Q: How does a small helical protein grip a site where greasy side chains and prolines mix with charged groups and loop backbone? That is the problem posed by this DUF4262 domain-containing protein from Marinobacter sp.

Target: MRVHARGCNCGLCNLDDETKEKSIQEIEEKQKKNIEDHGWYCHAIGGGDDQTPTGVNYHTHGCLESFGHPDLQIVAPMPPVLAHNLFGLAIEKIKSGEKFKAGDRLSDIIKNMDVALIEAQESGRTVLRMVLPDTRGELDREKMDKPFNTQWDGPPSLPGADLFRLCLN

Starting minibinder: NDEDDEEFKEEIAILLFAALLVLLIKTDEEESEEDKELEKMVYKLLRKIRSGDYKIDDLKKQVKKVEKKFKEKIDDNSGDFSN

Modelled complex:
Amino acid sequence: MRVHARGCNCGLCNLDDETKEKSIQEIEEKQKKNIEDHGWYCHAIGGGDDQTPTGVNYHTHGCLESFGHPDLQIVAPMPPVLAHNLFGLAIEKIKSGEKFKAGDRLSDIIKNMDVALIEAQESGRTVLRMVLPDTRGELDREKMDKPFNTQWDGPPSLPGADLFRLCLN
Amino acid sequence: NDEDDEEFKEEIAILLFAALLVLLIKTDEEESEEDKELEKMVYKLLRKIRSGDYKIDDLKKQVKKVEKKFKEKIDDNSGDFSN
């Protein structure tokens, strides 16, 4: 659909066509390997670099096929490693037999705090968004501190050229 | 000015949130001394921000210290993603 493949592609916008195609191919091979090895992988969509907490949309792939459970989403500014760790903890619960739905609260992922789950759409598929608490542990949209309350709104719209995917694992 | 201060407070909140997540995400491993130090720094800053009891220059210095330690921890972990 988009010039950037769904397995996008940090930095591909400025590469020549041959180099861009090889980079996409490498990403797709890594994604396939992660599905085979772990049953899932996650993507990061957003601006900034790998070292700053500027990601605006993190989401998983593979949970439906591997575990019979909706994939997950986080829409908060954080480094990719943190989003990946949060997904991993949630997915370990899924692998152990827990089934989550919109309206549920997740415990035992963040010490002494809950994570809220809401239904969301990511690229035409239904996912569960993990709404993270603010620095006070608050999850109530009307009480949450800025900018954490914007998680309830979803990720901002980004042009396709700004999309990238970080294959974690 | 008030708009610059508000943007600065939001940037601090994002940093402290990420640092808090690093410390509060459940893990099987014991906290390192570096983790304990970062935790103390984060909670101290949160208390100062909530109370308003701070000088802006001192707050900026402490925020830079938290940022440095946070980036070191993220850099140590960035190549070690696990399931």

A: It has to cover the nonpolar surface without leaving polar groups buried and unpaired. All structures and outcomes here are computer predictions rather than measurements.

Q: What does swapping the binder's E to Q at position 10 do?

A: E10, in the first helix, only grazes target K146. The variant ranks about level with the start, which remains the current lead. Q10 rests against target K146 and P147, but that extra contact seems to count for little.

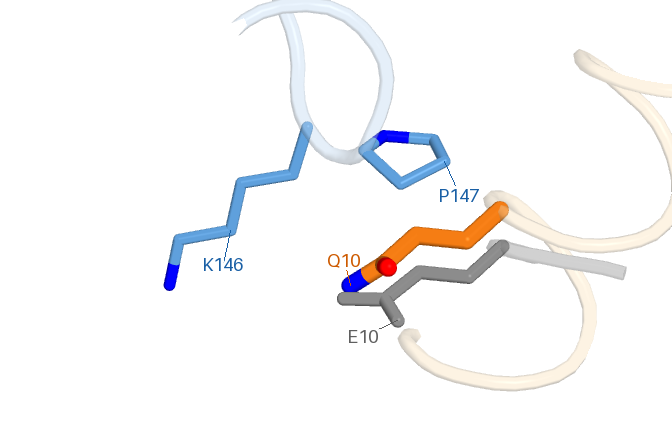
E to Q at position 10 beside target K146 and P147, with the old side chain gray, the new one orange and target residues blue. Throughout, dashed lines are the polar contacts of just the one model drawn; some don't hold up in repeat predictions, and the text doesn't count them.

Q: And L to A at position 20?

A: L20, also in the first helix, just brushes target T135. The swap is predicted to weaken binding greatly, and the binder cannot be placed reliably. So faint a contact doesn't explain this; leucine may support the binder's own fold.

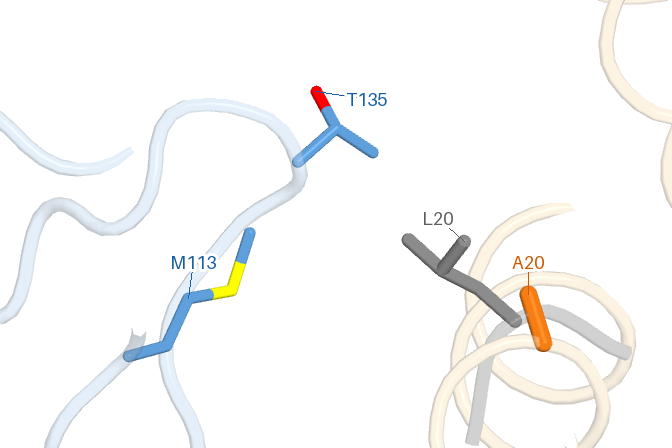
L to A at position 20, with target M113 and T135.

Q: What about R to F at position 50 with D to E at position 75?

A: R50, in the second helix, hydrogen-bonds to the backbone of target T135 and lies against target R136 despite their like charges. D75, in the third helix, has no lasting contact. The variant ranks far lower, with an uncertain binding position. Phenylalanine's ring cannot supply that hydrogen bond, a plausible cause, though neither swap is isolated.

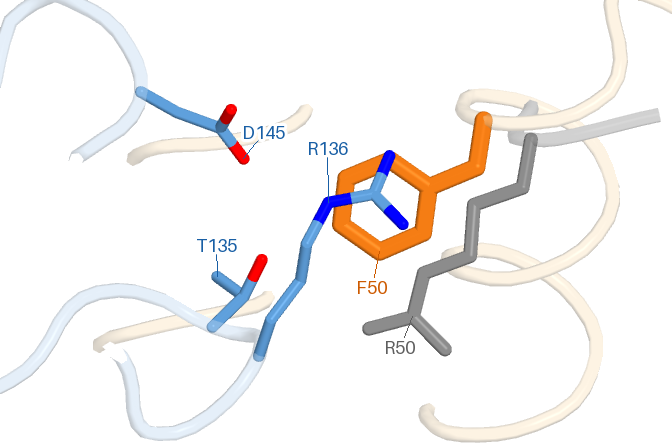
R to F at position 50, overlaid on the earlier pose, with target T135, R136 and D145.

Q: How does F to I at position 17 fare?

A: F17, in the first helix, nestles against target L132, P133, D134, T135 and F148. The swap is computed to be highly unfavorable, leaving no trustworthy arrangement. Isoleucine is also greasy, so the ring's size and flat shape probably matter.

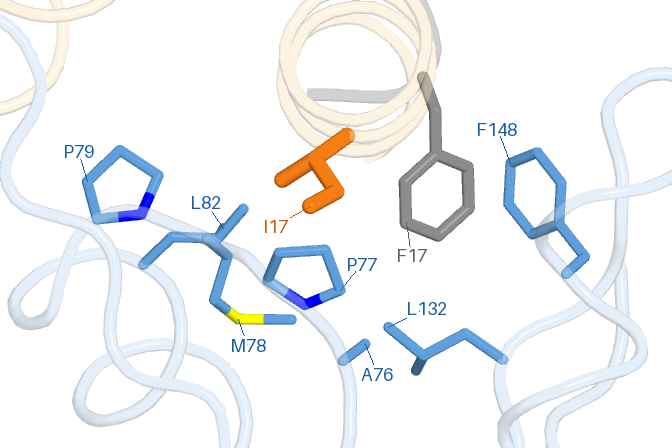
F to I at position 17, with target residues including P77, L132 and F148.

Q: Suppose L to A at position 20 comes with N to S at position 83?

A: L20 skims target T135, while N83, at the binder's tail, touches target H38 and hydrogen-bonds to N169. Predicted binding is much weaker, with no dependable placement. A20 does that alone, so this says little about serine.

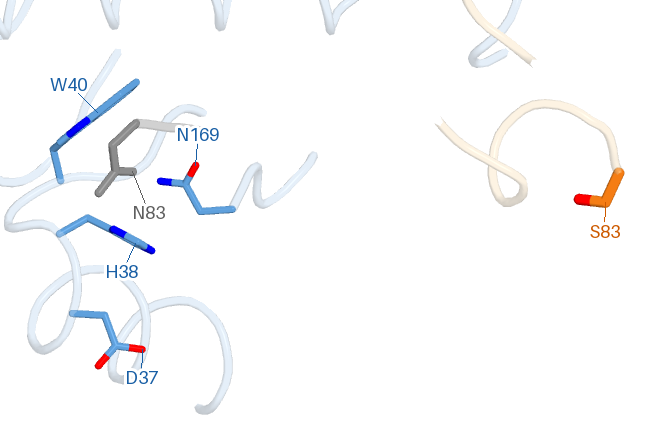
N to S at position 83, overlaid on the earlier pose, with target H38 and N169.

Q: What of I to E at position 25 with F to Y at position 81?

A: I25, ending the first helix, meets target L86. F81, in the third helix, meets target P80, V81 and L168. The pair is predicted to diminish binding sharply, and the geometry is unresolved. A charge against leucine could be costly, but this variant cannot separate the swaps.

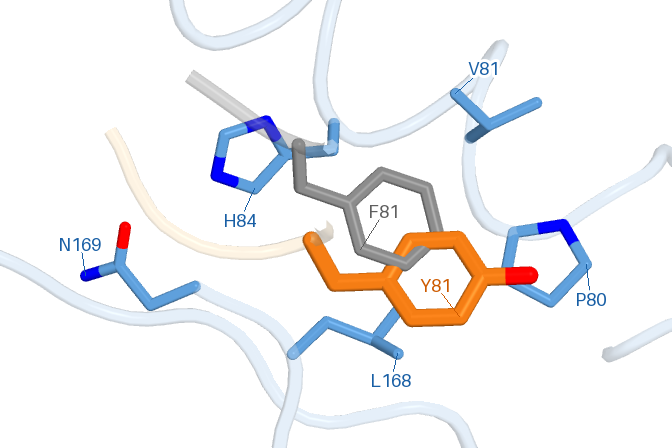
F to Y at position 81, with target P80, V81, H84 and L168.

Q: And I to A at position 74 with F to K at position 81?

A: I74, in the third helix, covers target P79 and V81, beside the patch under binder F81. This variant ranks lower. Neither new residue keeps a steady contact, and binder R50 loses its backbone hydrogen bond. New salt bridges, from binder E31 to target K111 and binder R50 to target D145, apparently cannot make up for these losses.

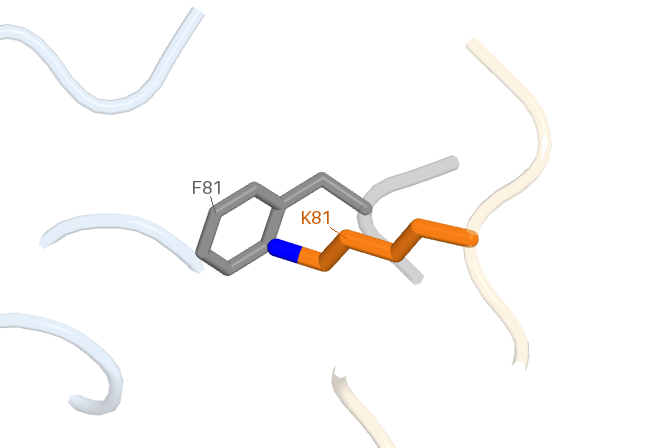
F to K at position 81, with the old binder overlaid on the new pose and no target residue close enough to draw.

Q: What happens with L to I at position 20 and N to Q at position 83?

A: L20 lightly touches target T135, and N83 engages target H38 and N169. The variant is predicted to bind more weakly, and its placement is doubtful. Isoleucine's branching near the backbone may suit the helix less well, or glutamine may overreach; either could be responsible.

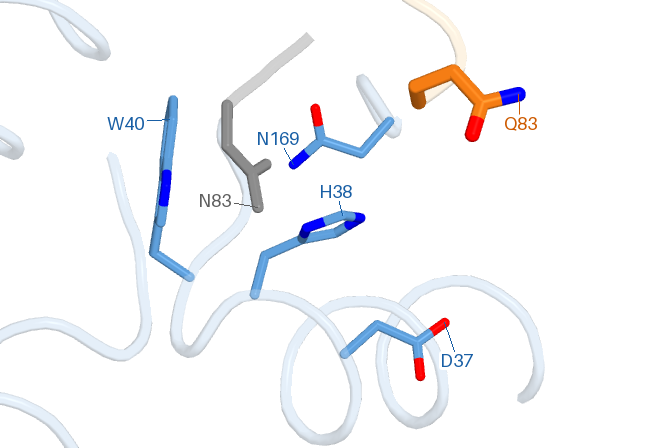
N to Q at position 83, overlaid on the earlier pose, with target H38 and N169.

Q: What about F to Y at position 81 alone?

A: F81 lies across target P80, V81 and L168. The ranking hardly moves, and the start is still the current lead. Y81 keeps only the contact with target P80. Since tyrosine is tolerated, E25 is the likelier cause of the large drop when they are paired.

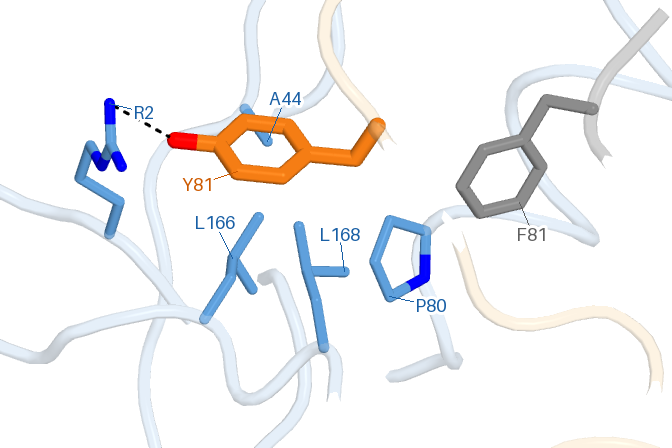
F to Y at position 81, with the old binder overlaid on the new pose, near target P80, L166 and L168.

Q: And E to Q at position 10 with N to L at position 77?

A: E10 grazes target K146, and N77, in the third helix, scarcely reaches target V81. The pair is predicted to strengthen binding and becomes the current lead. Q10 touches target P147, and L77 settles against target V81. Q10 alone is neutral, so matching leucine to valine probably supplies the gain, though the swaps may cooperate.

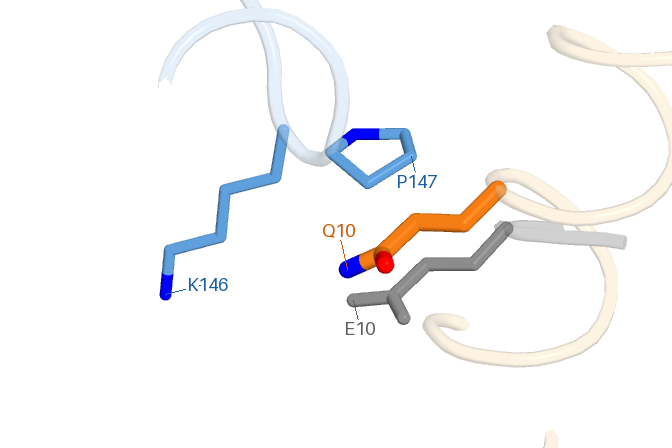
E to Q at position 10, with target K146 and P147.

Q: What does A to N at position 18 do to that design?

A: A18, in the first helix, makes only faint contact with target L82. The variant ranks higher and takes over as the current lead. N18 hydrogen-bonds to the backbone of target P77 and presses against target M78 and L82. The amide likely helps by filling space while pairing with a loop carbonyl.

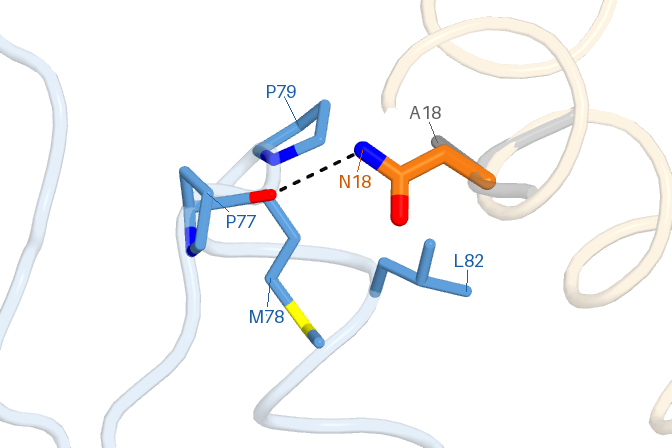
A to N at position 18, with target P77, M78, P79 and L82.

Q: How about L to N at position 24 with F to Q at position 81?

A: L24, in the first helix, touches target I110 and K111, with a backbone-to-backbone hydrogen bond to the latter. F81 now meets target V81, H84 and L168. Predicted binding is essentially unchanged, so the current lead stays. N24 keeps its hold on target K111 but loses I110, and Q81 has no steady partner. New contacts from binder L21 to target M78 and L86, and binder I74 to target L82, may compensate.

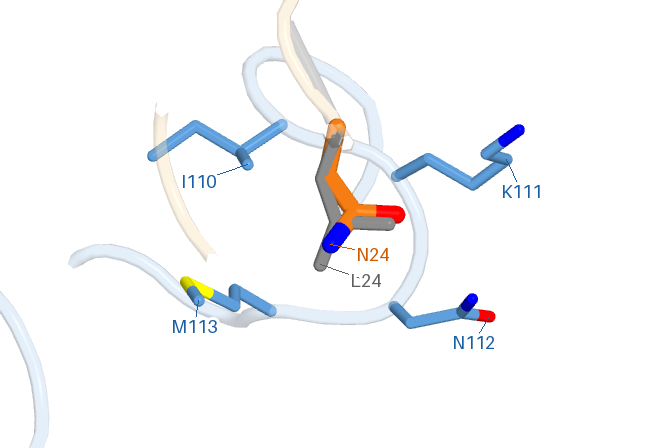
L to N at position 24, with target I110, K111, N112 and M113.

Q: And A to L at position 13?

A: A13, in the first helix, sits against target F148. The swap is computed to be about neutral and is not kept. L13 touches the same ring without finding new partners, suggesting that extra bulk adds little.

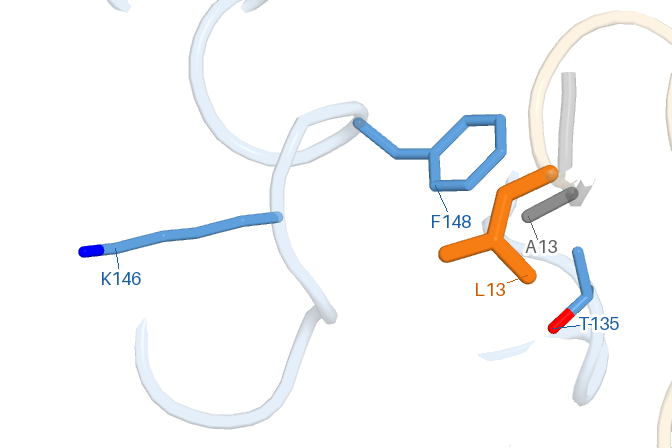
A to L at position 13, with target T135, K146 and F148.

Q: What of I to K at position 14 with L to T at position 77?

A: I14, in the first helix, rests on target P77 and P147, and binder L77 on target V81. Together the swaps are predicted to diminish binding. Both new residues keep those partners, but binder F17 loses target L132. More polar side chains probably suit these greasy spots less well, though the blame cannot be divided.

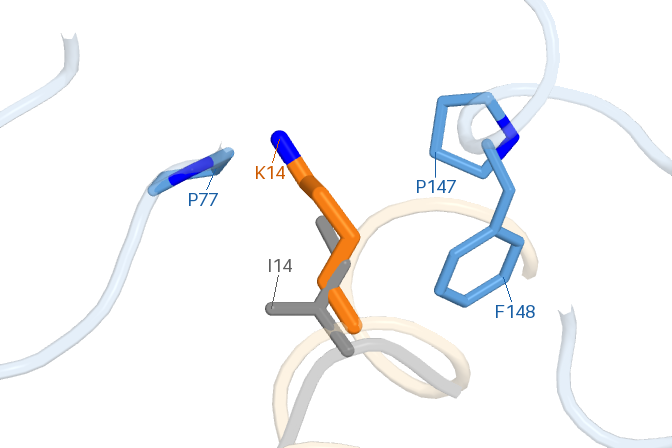
I to K at position 14, with target P77, P147 and F148.

Q: And N to Q at position 18 with T to S at position 27?

A: N18 bonds to the backbone of target P77 and touches target M78 and L82. T27, in a loop, brushes target L89. The variant ranks about the same and is not adopted. Q18 keeps the hydrogen bond and target M78 but loses L82, while S27 has no lasting contact. The shared bond may explain why either amide serves.

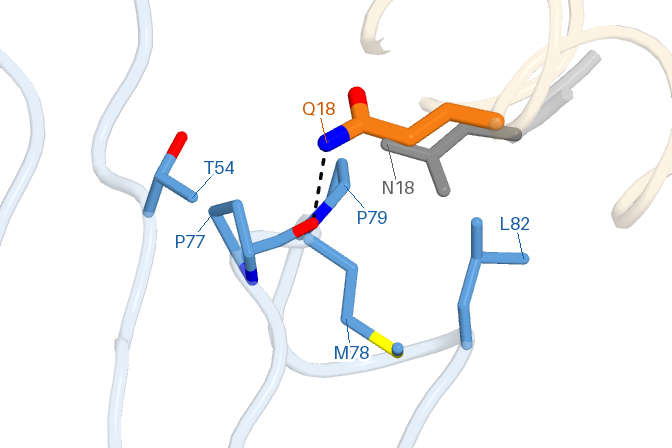
N to Q at position 18, with target P77, M78, P79 and L82.

Q: Which design comes out best?

A: The one carrying E to Q at position 10, A to N at position 18 and N to L at position 77. It ranks far higher than the start, with a confidently modelled interface.

Its sequence: NDEDDEEFKQEIAILLFNALLVLLIKTDEEESEEDKELEKMVYKLLRKIRSGDYKIDDLKKQVKKVEKKFKEKIDDLSGDFSN

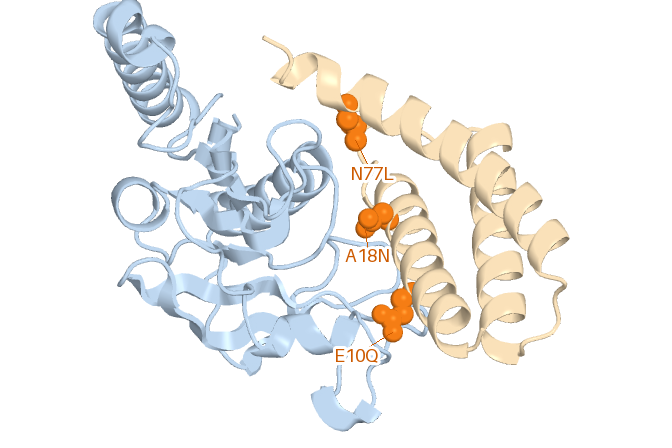
The whole final complex, with the target pale blue, the binder pale orange and side chains that differ from the start as orange spheres.

Q: So what does this target want from a binder?

A: The predictions favor a largely nonpolar face with well-placed hydrogen bonds. On the binder's first helix, that means an aromatic ring at 17 against the target's L132 to T135 loop and F148, an amide at 18 for the target's P77 backbone, and leucine at 20, perhaps for the fold. Greasy I14, L21 and I25 cover the target's prolines, leucines and I110.

On the other helices, the predictions favor keeping binder R50, which bonds to target T135, and nonpolar residues at 74 and 77 over target V81. Binder positions 10, 13, 24 and 81 appear more forgiving. They disfavor trading away the ring at 17 or shrinking 20 and, less certainly because those swaps come in pairs, placing a charge at 14 or 25 or stripping nonpolar bulk from the third helix.